User: The target is a STAS domain-containing protein from Azospirillum.

Target sequence: MVDRSNHTTIRFSGSVTFSQVEDAYDRLRDALFGQASVAVDCDQLAETDLGFVQTLIAARVSARRRDVAFSLKQPLAEPLLDVLRRGGFLNDPQHADFWTGGV

Starting nanobody: EVKLVESGGGLVQPGGSLRLSCAASGSISSFLAVGWYRQTPGKQRDLVADIFNPSLTDYGDSVKGRFTISRDNTKNTVYLQMNSLKPEDTAVYYCYGLRLSLREYWGQGTQVTVSS

Here is the predicted structure of the unmutated complex.
């Protein structure tokens, strides 16, 4: 039986870079409507860049505005971790819990 | 330090249009997001529209279809085209910028009044 909390998981795979960010954000924004929580699964992600990182932050901001729990399924895929490390995002206390799941 | 300065507010009749501009004292191309919020007395600021880099737009439900946000990175300016204005759109409109560090920048606001 589906629980009444309305959870959903949005999966990204393959290449999600600058040219795909509009579609990626649309999927995330639409998933926030009518949900208590949304999780993002990037286990199959092979290639990404700063555009997707910014998209995830945008979705986090949008979720907070709508009181929707928004999280990333751990562990993060290496392509995403690589972008986060190079950009210094893992050291930013404002974002650190979001990227690491609180660990 | 970036300053944001709004202009283009004023008094307009219902059904009319206004275009707001927000000039930044520095580059807006490095912002994660730029956009507009509005506030009526006694209420929290509400999202009107914003653009997340590179071109991801979001609109408040009450303005979707009537307002259009845009930006010109070469002029360091953010615009809000407001069409089909209603009395409910009366508010102080604030330009807003968000850095990747989540540091927020706010303008001083411009008054928009929609009244016959």
């Amino acid at each position: 039986m589906v629980d009444r909390s309305n959870h959903t998981t949005i999966r990204f795979s393959g290449s999600v870079t600058f040219s795909q960010v509009e579609d990626a954000y649309d999927r995330l924004r639409d998933a926030l409507f009518g949900q208590a929580s949304v999780a993002v699964d990037c286990d199959q992600l092979a290639e990404t860049d700063l555009g997707f990182v910014q998209t995830l932050i945008a979705a986090r901001v949008s979720a907070r505005r709508r009181d929707v729990a928004f999280s990333l399924k751990q562990p993060l895929a290496e392509p995403l971790l690589d972008v986060l490390r190079r950009g210094g995002f893992l050291n930013d206390p404002q974002h650190a819990d979001f990227w690491t799941g609180g660990v | 330090e970036v300053k944001l300065v709004e202009s283009g507010g004023g008094l307009v009749q219902p059904g009319g249009s206004l275009r707001l501009s927000c000039a930044a004292s520095g580059s807006i191309s490095s912002f994660l997001a730029v956009g507009w919020y509005r506030q009526t007395p006694g209420k929290q600021r509400d999202l009107v529209a914003d653009i997340f880099n590179p071109s991801l737009t979001d609109y408040g439900d009450s303005v979707k279809g009537r307002f259009t946000i845009s930006r010109d990175n070469t002029k360091n300016t953010v615009y809000l085209q407001m069409n089909s204005l209603k009395p409910e759109d009366t508010a102080v409109y604030y330009c807003y910028g968000l850095r990747l560090s989540l540091r927020e920048y706010w303008g001083q606001g411009t008054q928009v009044t929609v009244s016959s």

Reply: All structures and outcomes here are computed predictions, untested by experiment.

User: Numbering each chain sequentially, would L32F make the binder better?

Reply: Probably, yes, and it becomes the best design so far. In CDR1, leucine rests against the target's Q54 and I57. Phenylalanine keeps both and reaches A58, so the larger ring seems to cover this helix better. Elsewhere, binder Y96 gains a hydrogen bond to target R65 and binder L100 meets target I57, although binder P54 leaves target F18 and binder K64 nears the target's similarly charged R29.

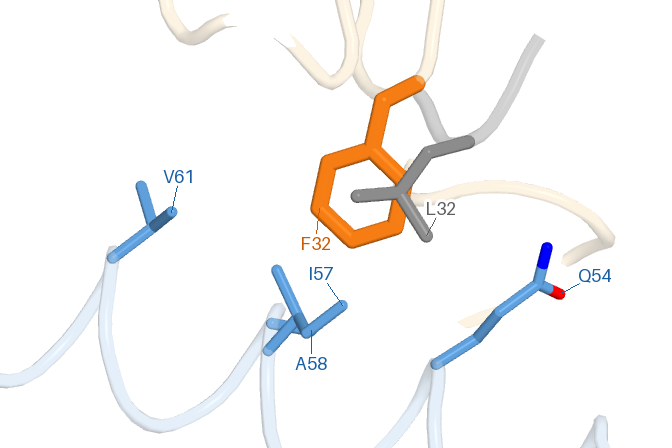
L32F beside target Q54, I57, A58 and V61, with the old side chain gray, the new one orange and target residues blue. The close-ups each come from a single predicted structure, whose polar contacts are dashed; the discussion ignores those that don't recur across predictions.

User: What's the binding verdict on N53T?

Reply: Indifferent: no real change is predicted, so N53 stays. Both asparagine and threonine at this CDR2 position only graze target Q54.

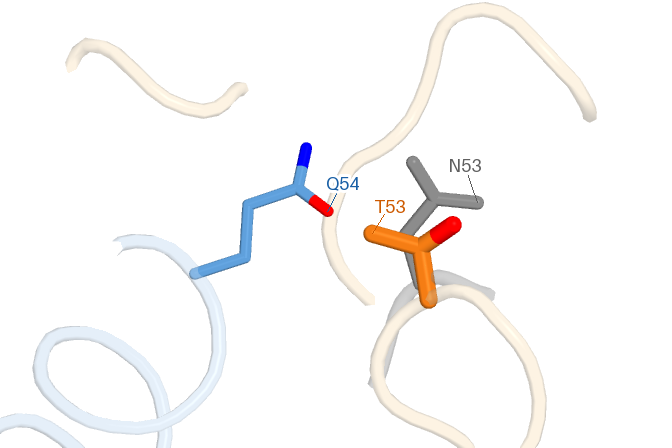
N53T beside target Q54.

User: Is binding impaired by Y96Q?

Reply: Not at all; it's predicted to be enhanced, and the replacement is kept. At the base of CDR3, tyrosine hydrogen-bonds to target R65, while glutamine only brushes it in this mutant. Binder P54 regains target F18, and binder K64 moves away from target R29, but binder L56 loses target V21 and T55. Less charge repulsion may help, though these mixed changes don't clearly explain the gain.

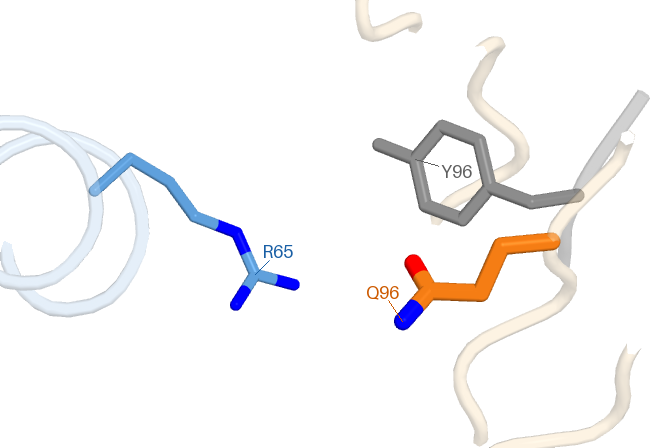
Y96Q beside target R65.

User: Would you expect F32V to help this binder engage the target?

Reply: No, it should greatly hinder engagement, so F32 stays. Valine holds target I57 but loses Q54 and A58. The wider interface shifts too: binder D58 gains bonds to target Y25 and R29, while packing on target F18 and F89 disappears. Together with the leucine result, this suggests position 32 needs a large side chain.

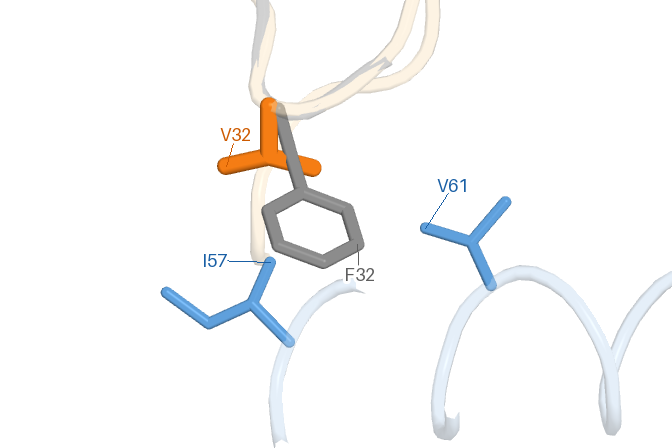
F32V near target I57 and V61, with the old binder laid onto the new pose.

User: Would D58S make the binder better?

Reply: Probably not; it looks far worse and is dropped. This CDR2 aspartate forms a hydrogen bond with target S62 and a salt bridge with R66. The shorter, neutral serine still touches target R29 but loses both bonds, which likely accounts for the decline.

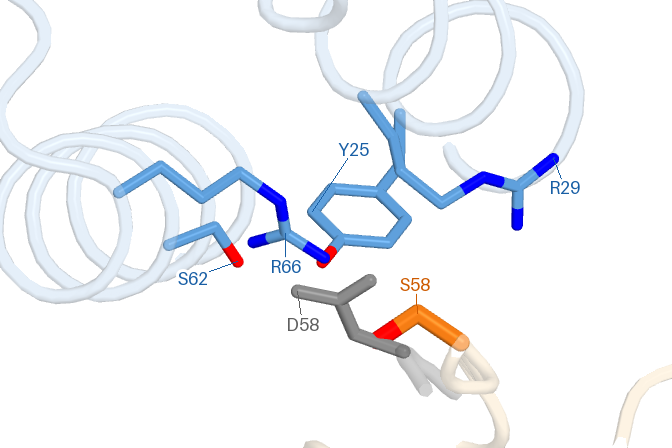
D58S among target Y25, R29, S62 and R66.

User: What's the verdict on F32I/D58S/Y59F?

Reply: Unfavorable: much weaker predicted binding, so the mutant is discarded. It can't be placed reliably on the target, leaving its contacts unknown. It removes both the binder's F32 ring and its D58 charge, and D58S is already damaging alone, but each replacement's share can't be separated here.

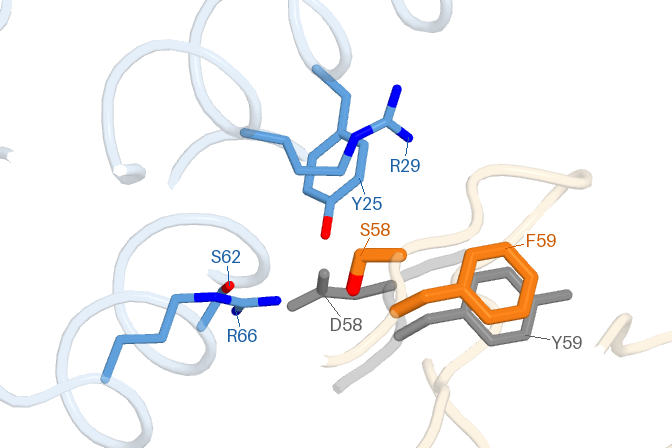
D58S and Y59F near target Y25, R29, S62 and R66.

User: Is binding impaired by E104W?

Reply: Yes, severely, according to the prediction, so E104 stays. This CDR3 glutamate hardly meets target R65, and the mutant has no dependable pose. Losing a negative charge near arginine or adding a bulky ring could matter, but the contacts don't settle it.

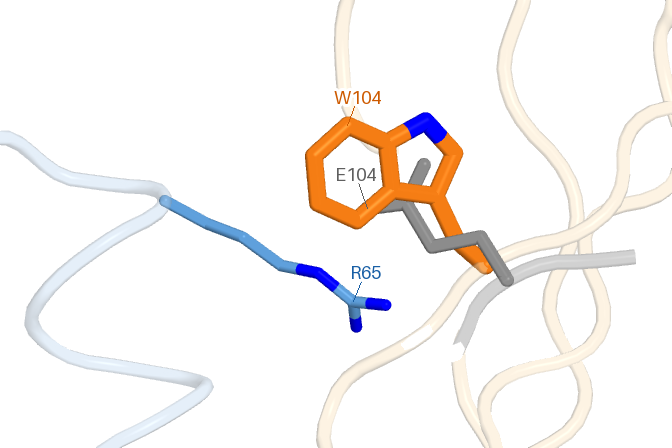
E104W beside target R65.

User: Would you expect P54L/T57I/Y59F to help engagement?

Reply: Yes, it should help, and all three CDR2 replacements join L32F/Y96Q in the best design so far. Where proline packs only against target F18, leucine also reaches V21, G51 and Q54. Binder I57 keeps threonine's backbone hydrogen bond to target R29. Binder F59 makes one to target R66, which tyrosine only skims.

Binder N53 also bonds to target Q54 and binder L56 regains target V21, while binder L100 loses target F89. Fuller coverage of a largely nonpolar patch is a plausible reason for the gain, but no single replacement can take the credit.

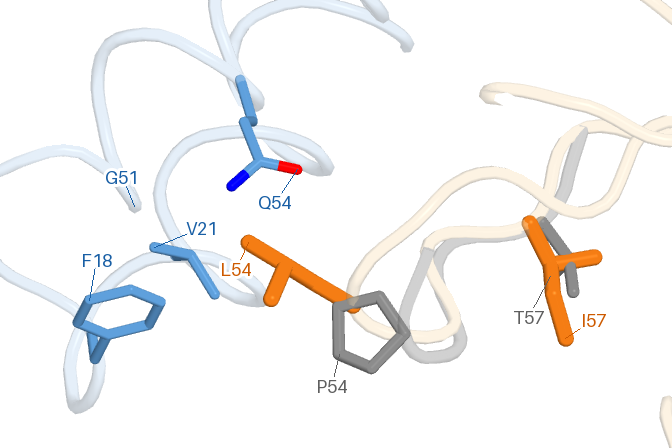
P54L and T57I with target F18, V21, G51 and Q54.

User: Would S101L make the binder better?

Reply: Probably not; it looks worse and isn't kept. In CDR3, serine lightly touches target Q94. Leucine skims D92, Q94 and H95 without settling against them, perhaps leaving a hydrophobic group exposed in polar surroundings.

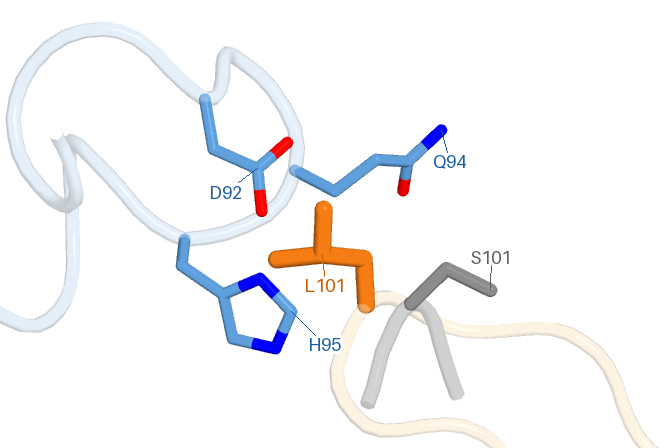
S101L near target D92, Q94 and H95.

User: What's the binding verdict on S101K?

Reply: Unfavorable: weaker predicted binding, so S101 stays. Lysine makes the same glancing contacts as leucine, with no salt bridge to target D92. Since both a nonpolar and a charged replacement fare worse, serine's small size may be what suits this position.

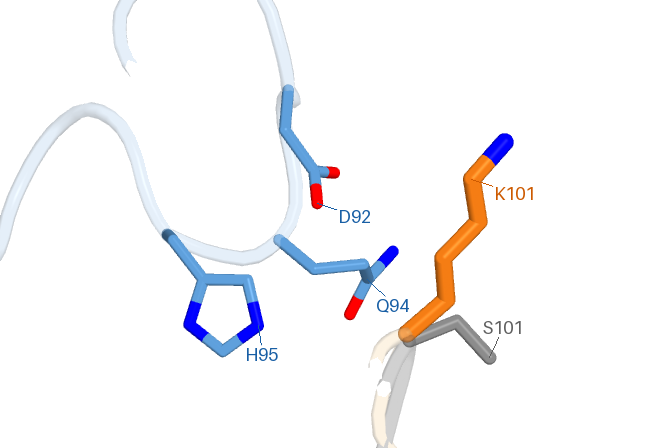
S101K near target D92, Q94 and H95.

User: Is binding impaired by L102F?

Reply: Yes, it's predicted to be impaired, and L102 stays. This CDR3 leucine lies against target H95, and phenylalanine adds R60, V61, R64 and Q94. However, binder F59 loses its backbone bond to target R66. Fitting the ring may disturb the interface elsewhere, so more contact need not mean a better design.

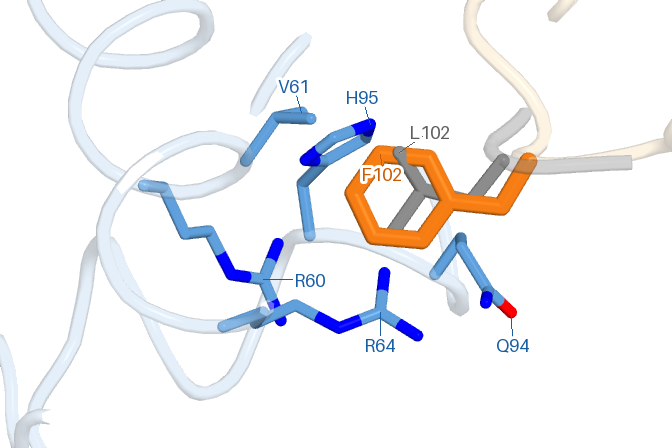
L102F among target R60, V61, R64, Q94 and H95.

User: Would you expect L100K to help this binder engage?

Reply: No, it should hinder engagement badly, so it is dropped. This CDR3 leucine packs against target I57 and has a backbone hydrogen bond with H95. Lysine loses both, and binder F32 slips off target Q54. A charge seems poorly suited to this nonpolar spot.

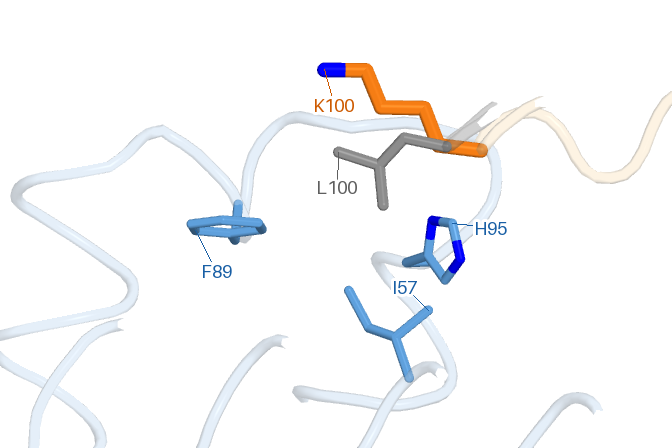
L100K near target I57, F89 and H95.

User: Would L100H make the binder better?

Reply: Probably not; it looks worse, and L100 stays. Histidine preserves the backbone bond to target H95 but trades I57 for F89. Keeping that bond may explain why it costs less than lysine, while both mutants lose target I57.

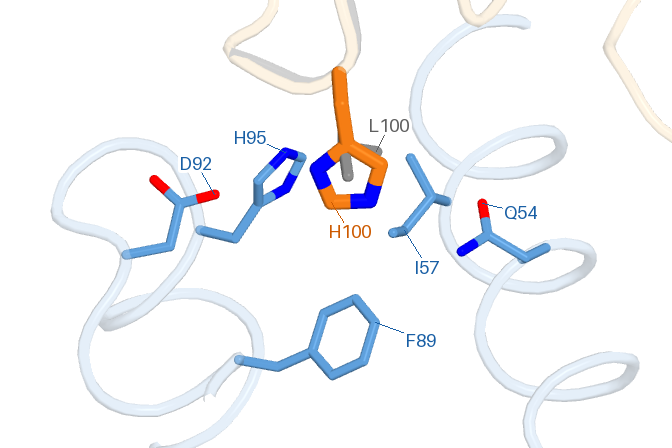
L100H near target Q54, I57, F89, D92 and H95.

User: What's the verdict on L54F/L56D/L98I?

Reply: Unfavorable: far weaker predicted binding, so none is kept. In the best design so far, binder L54 covers the patch around target F18, binder L56 meets target V21, Y25 and T55, and binder L98 meets target V61. The mutant has no trustworthy pose. Placing aspartate on a largely hydrophobic surface could be costly, but the other replacements may contribute.

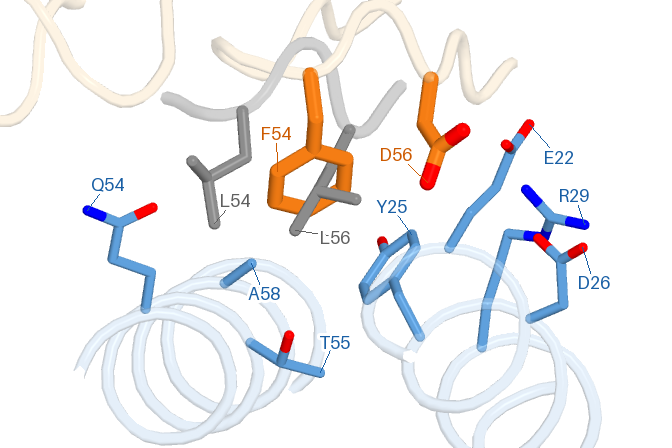
L56D and L54F with target E22, Y25, D26, R29, Q54, T55 and A58.

User: Is binding impaired by F52Y?

Reply: Yes, a large loss is predicted, so F52 stays. This CDR2 ring sits on target A58 and V61. Tyrosine adds just a hydroxyl, which may lack room or a bonding partner there, though the mutant's placement is too uncertain to tell.

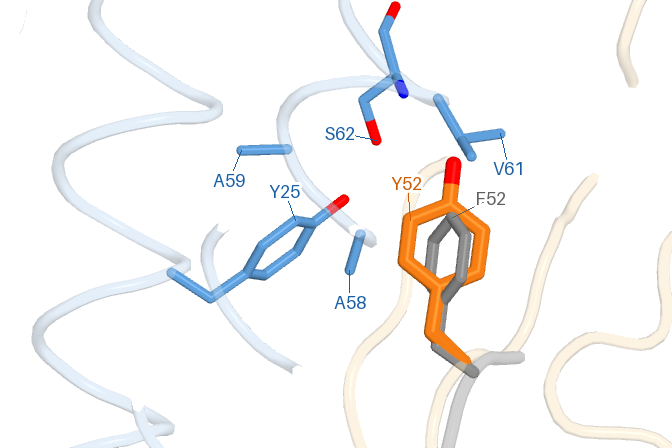
F52Y laid onto the earlier design's pose, near target Y25, A58, A59, V61 and S62.

User: Would you expect D58I to help engagement?

Reply: No, it should strongly hinder it, and D58 stays. No reliable pose emerges, but isoleucine's side chain cannot reproduce aspartate's bonds to target S62 and R66. With serine also faring badly, the carboxylate appears to be what matters.

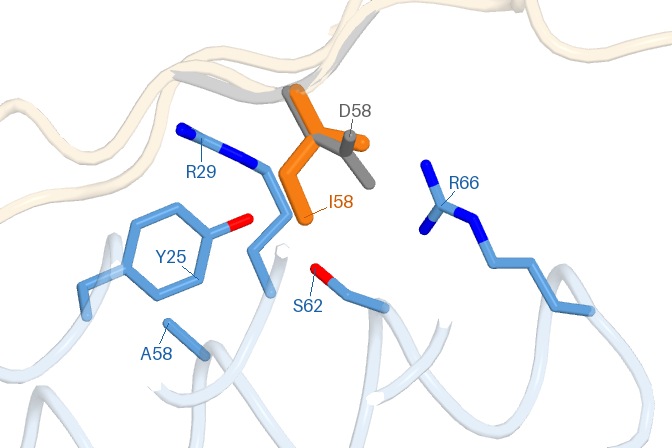
D58I laid onto the earlier design's pose, near target Y25, R29, A58, S62 and R66.

User: Which design is best overall?

Reply: The one carrying L32F/P54L/T57I/Y59F/Y96Q. It is predicted to be far better than the start, with a confidently modelled interface.

Final sequence: EVKLVESGGGLVQPGGSLRLSCAASGSISSFFAVGWYRQTPGKQRDLVADIFNLSLIDFGDSVKGRFTISRDNTKNTVYLQMNSLKPEDTAVYYCQGLRLSLREYWGQGTQVTVSS

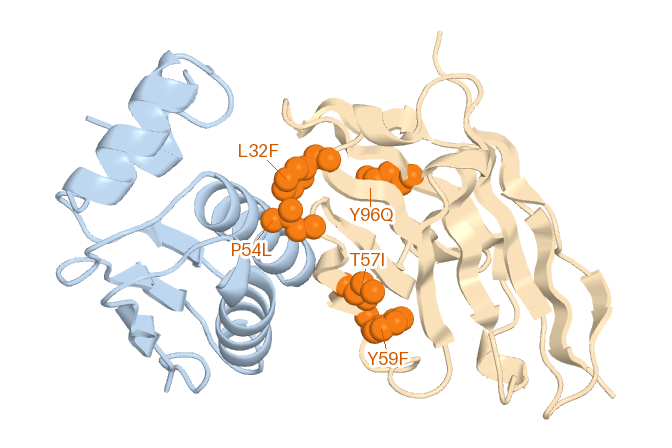
The whole final complex, with the target pale blue, the binder pale orange and side chains that differ from the start as orange spheres.

User: What does this target want from a binder?

Reply: The predictions favor hydrophobic side chains against the target's helices. On the binder, that means phenylalanine at 32 and 52, around target I57, A58 and V61, and leucine at 100, beside target I57. Binder leucines at 54, 56 and 98 extend this surface, though none is tested alone.

They also favor polar partners for the target's arginines. Binder D58 pairs with target R66 and S62, and backbone bonds at binder 57 and 59 hold target R29 and R66. In the final model, target R65 forms a salt bridge with binder D50 and hydrogen bonds with binder Y37 and Q96.

On the binder, they argue against shrinking 32, adding a hydroxyl at 52, removing the carboxylate at 58, putting a polar or charged residue at 100, and adding bulk at 101, 102 or 104.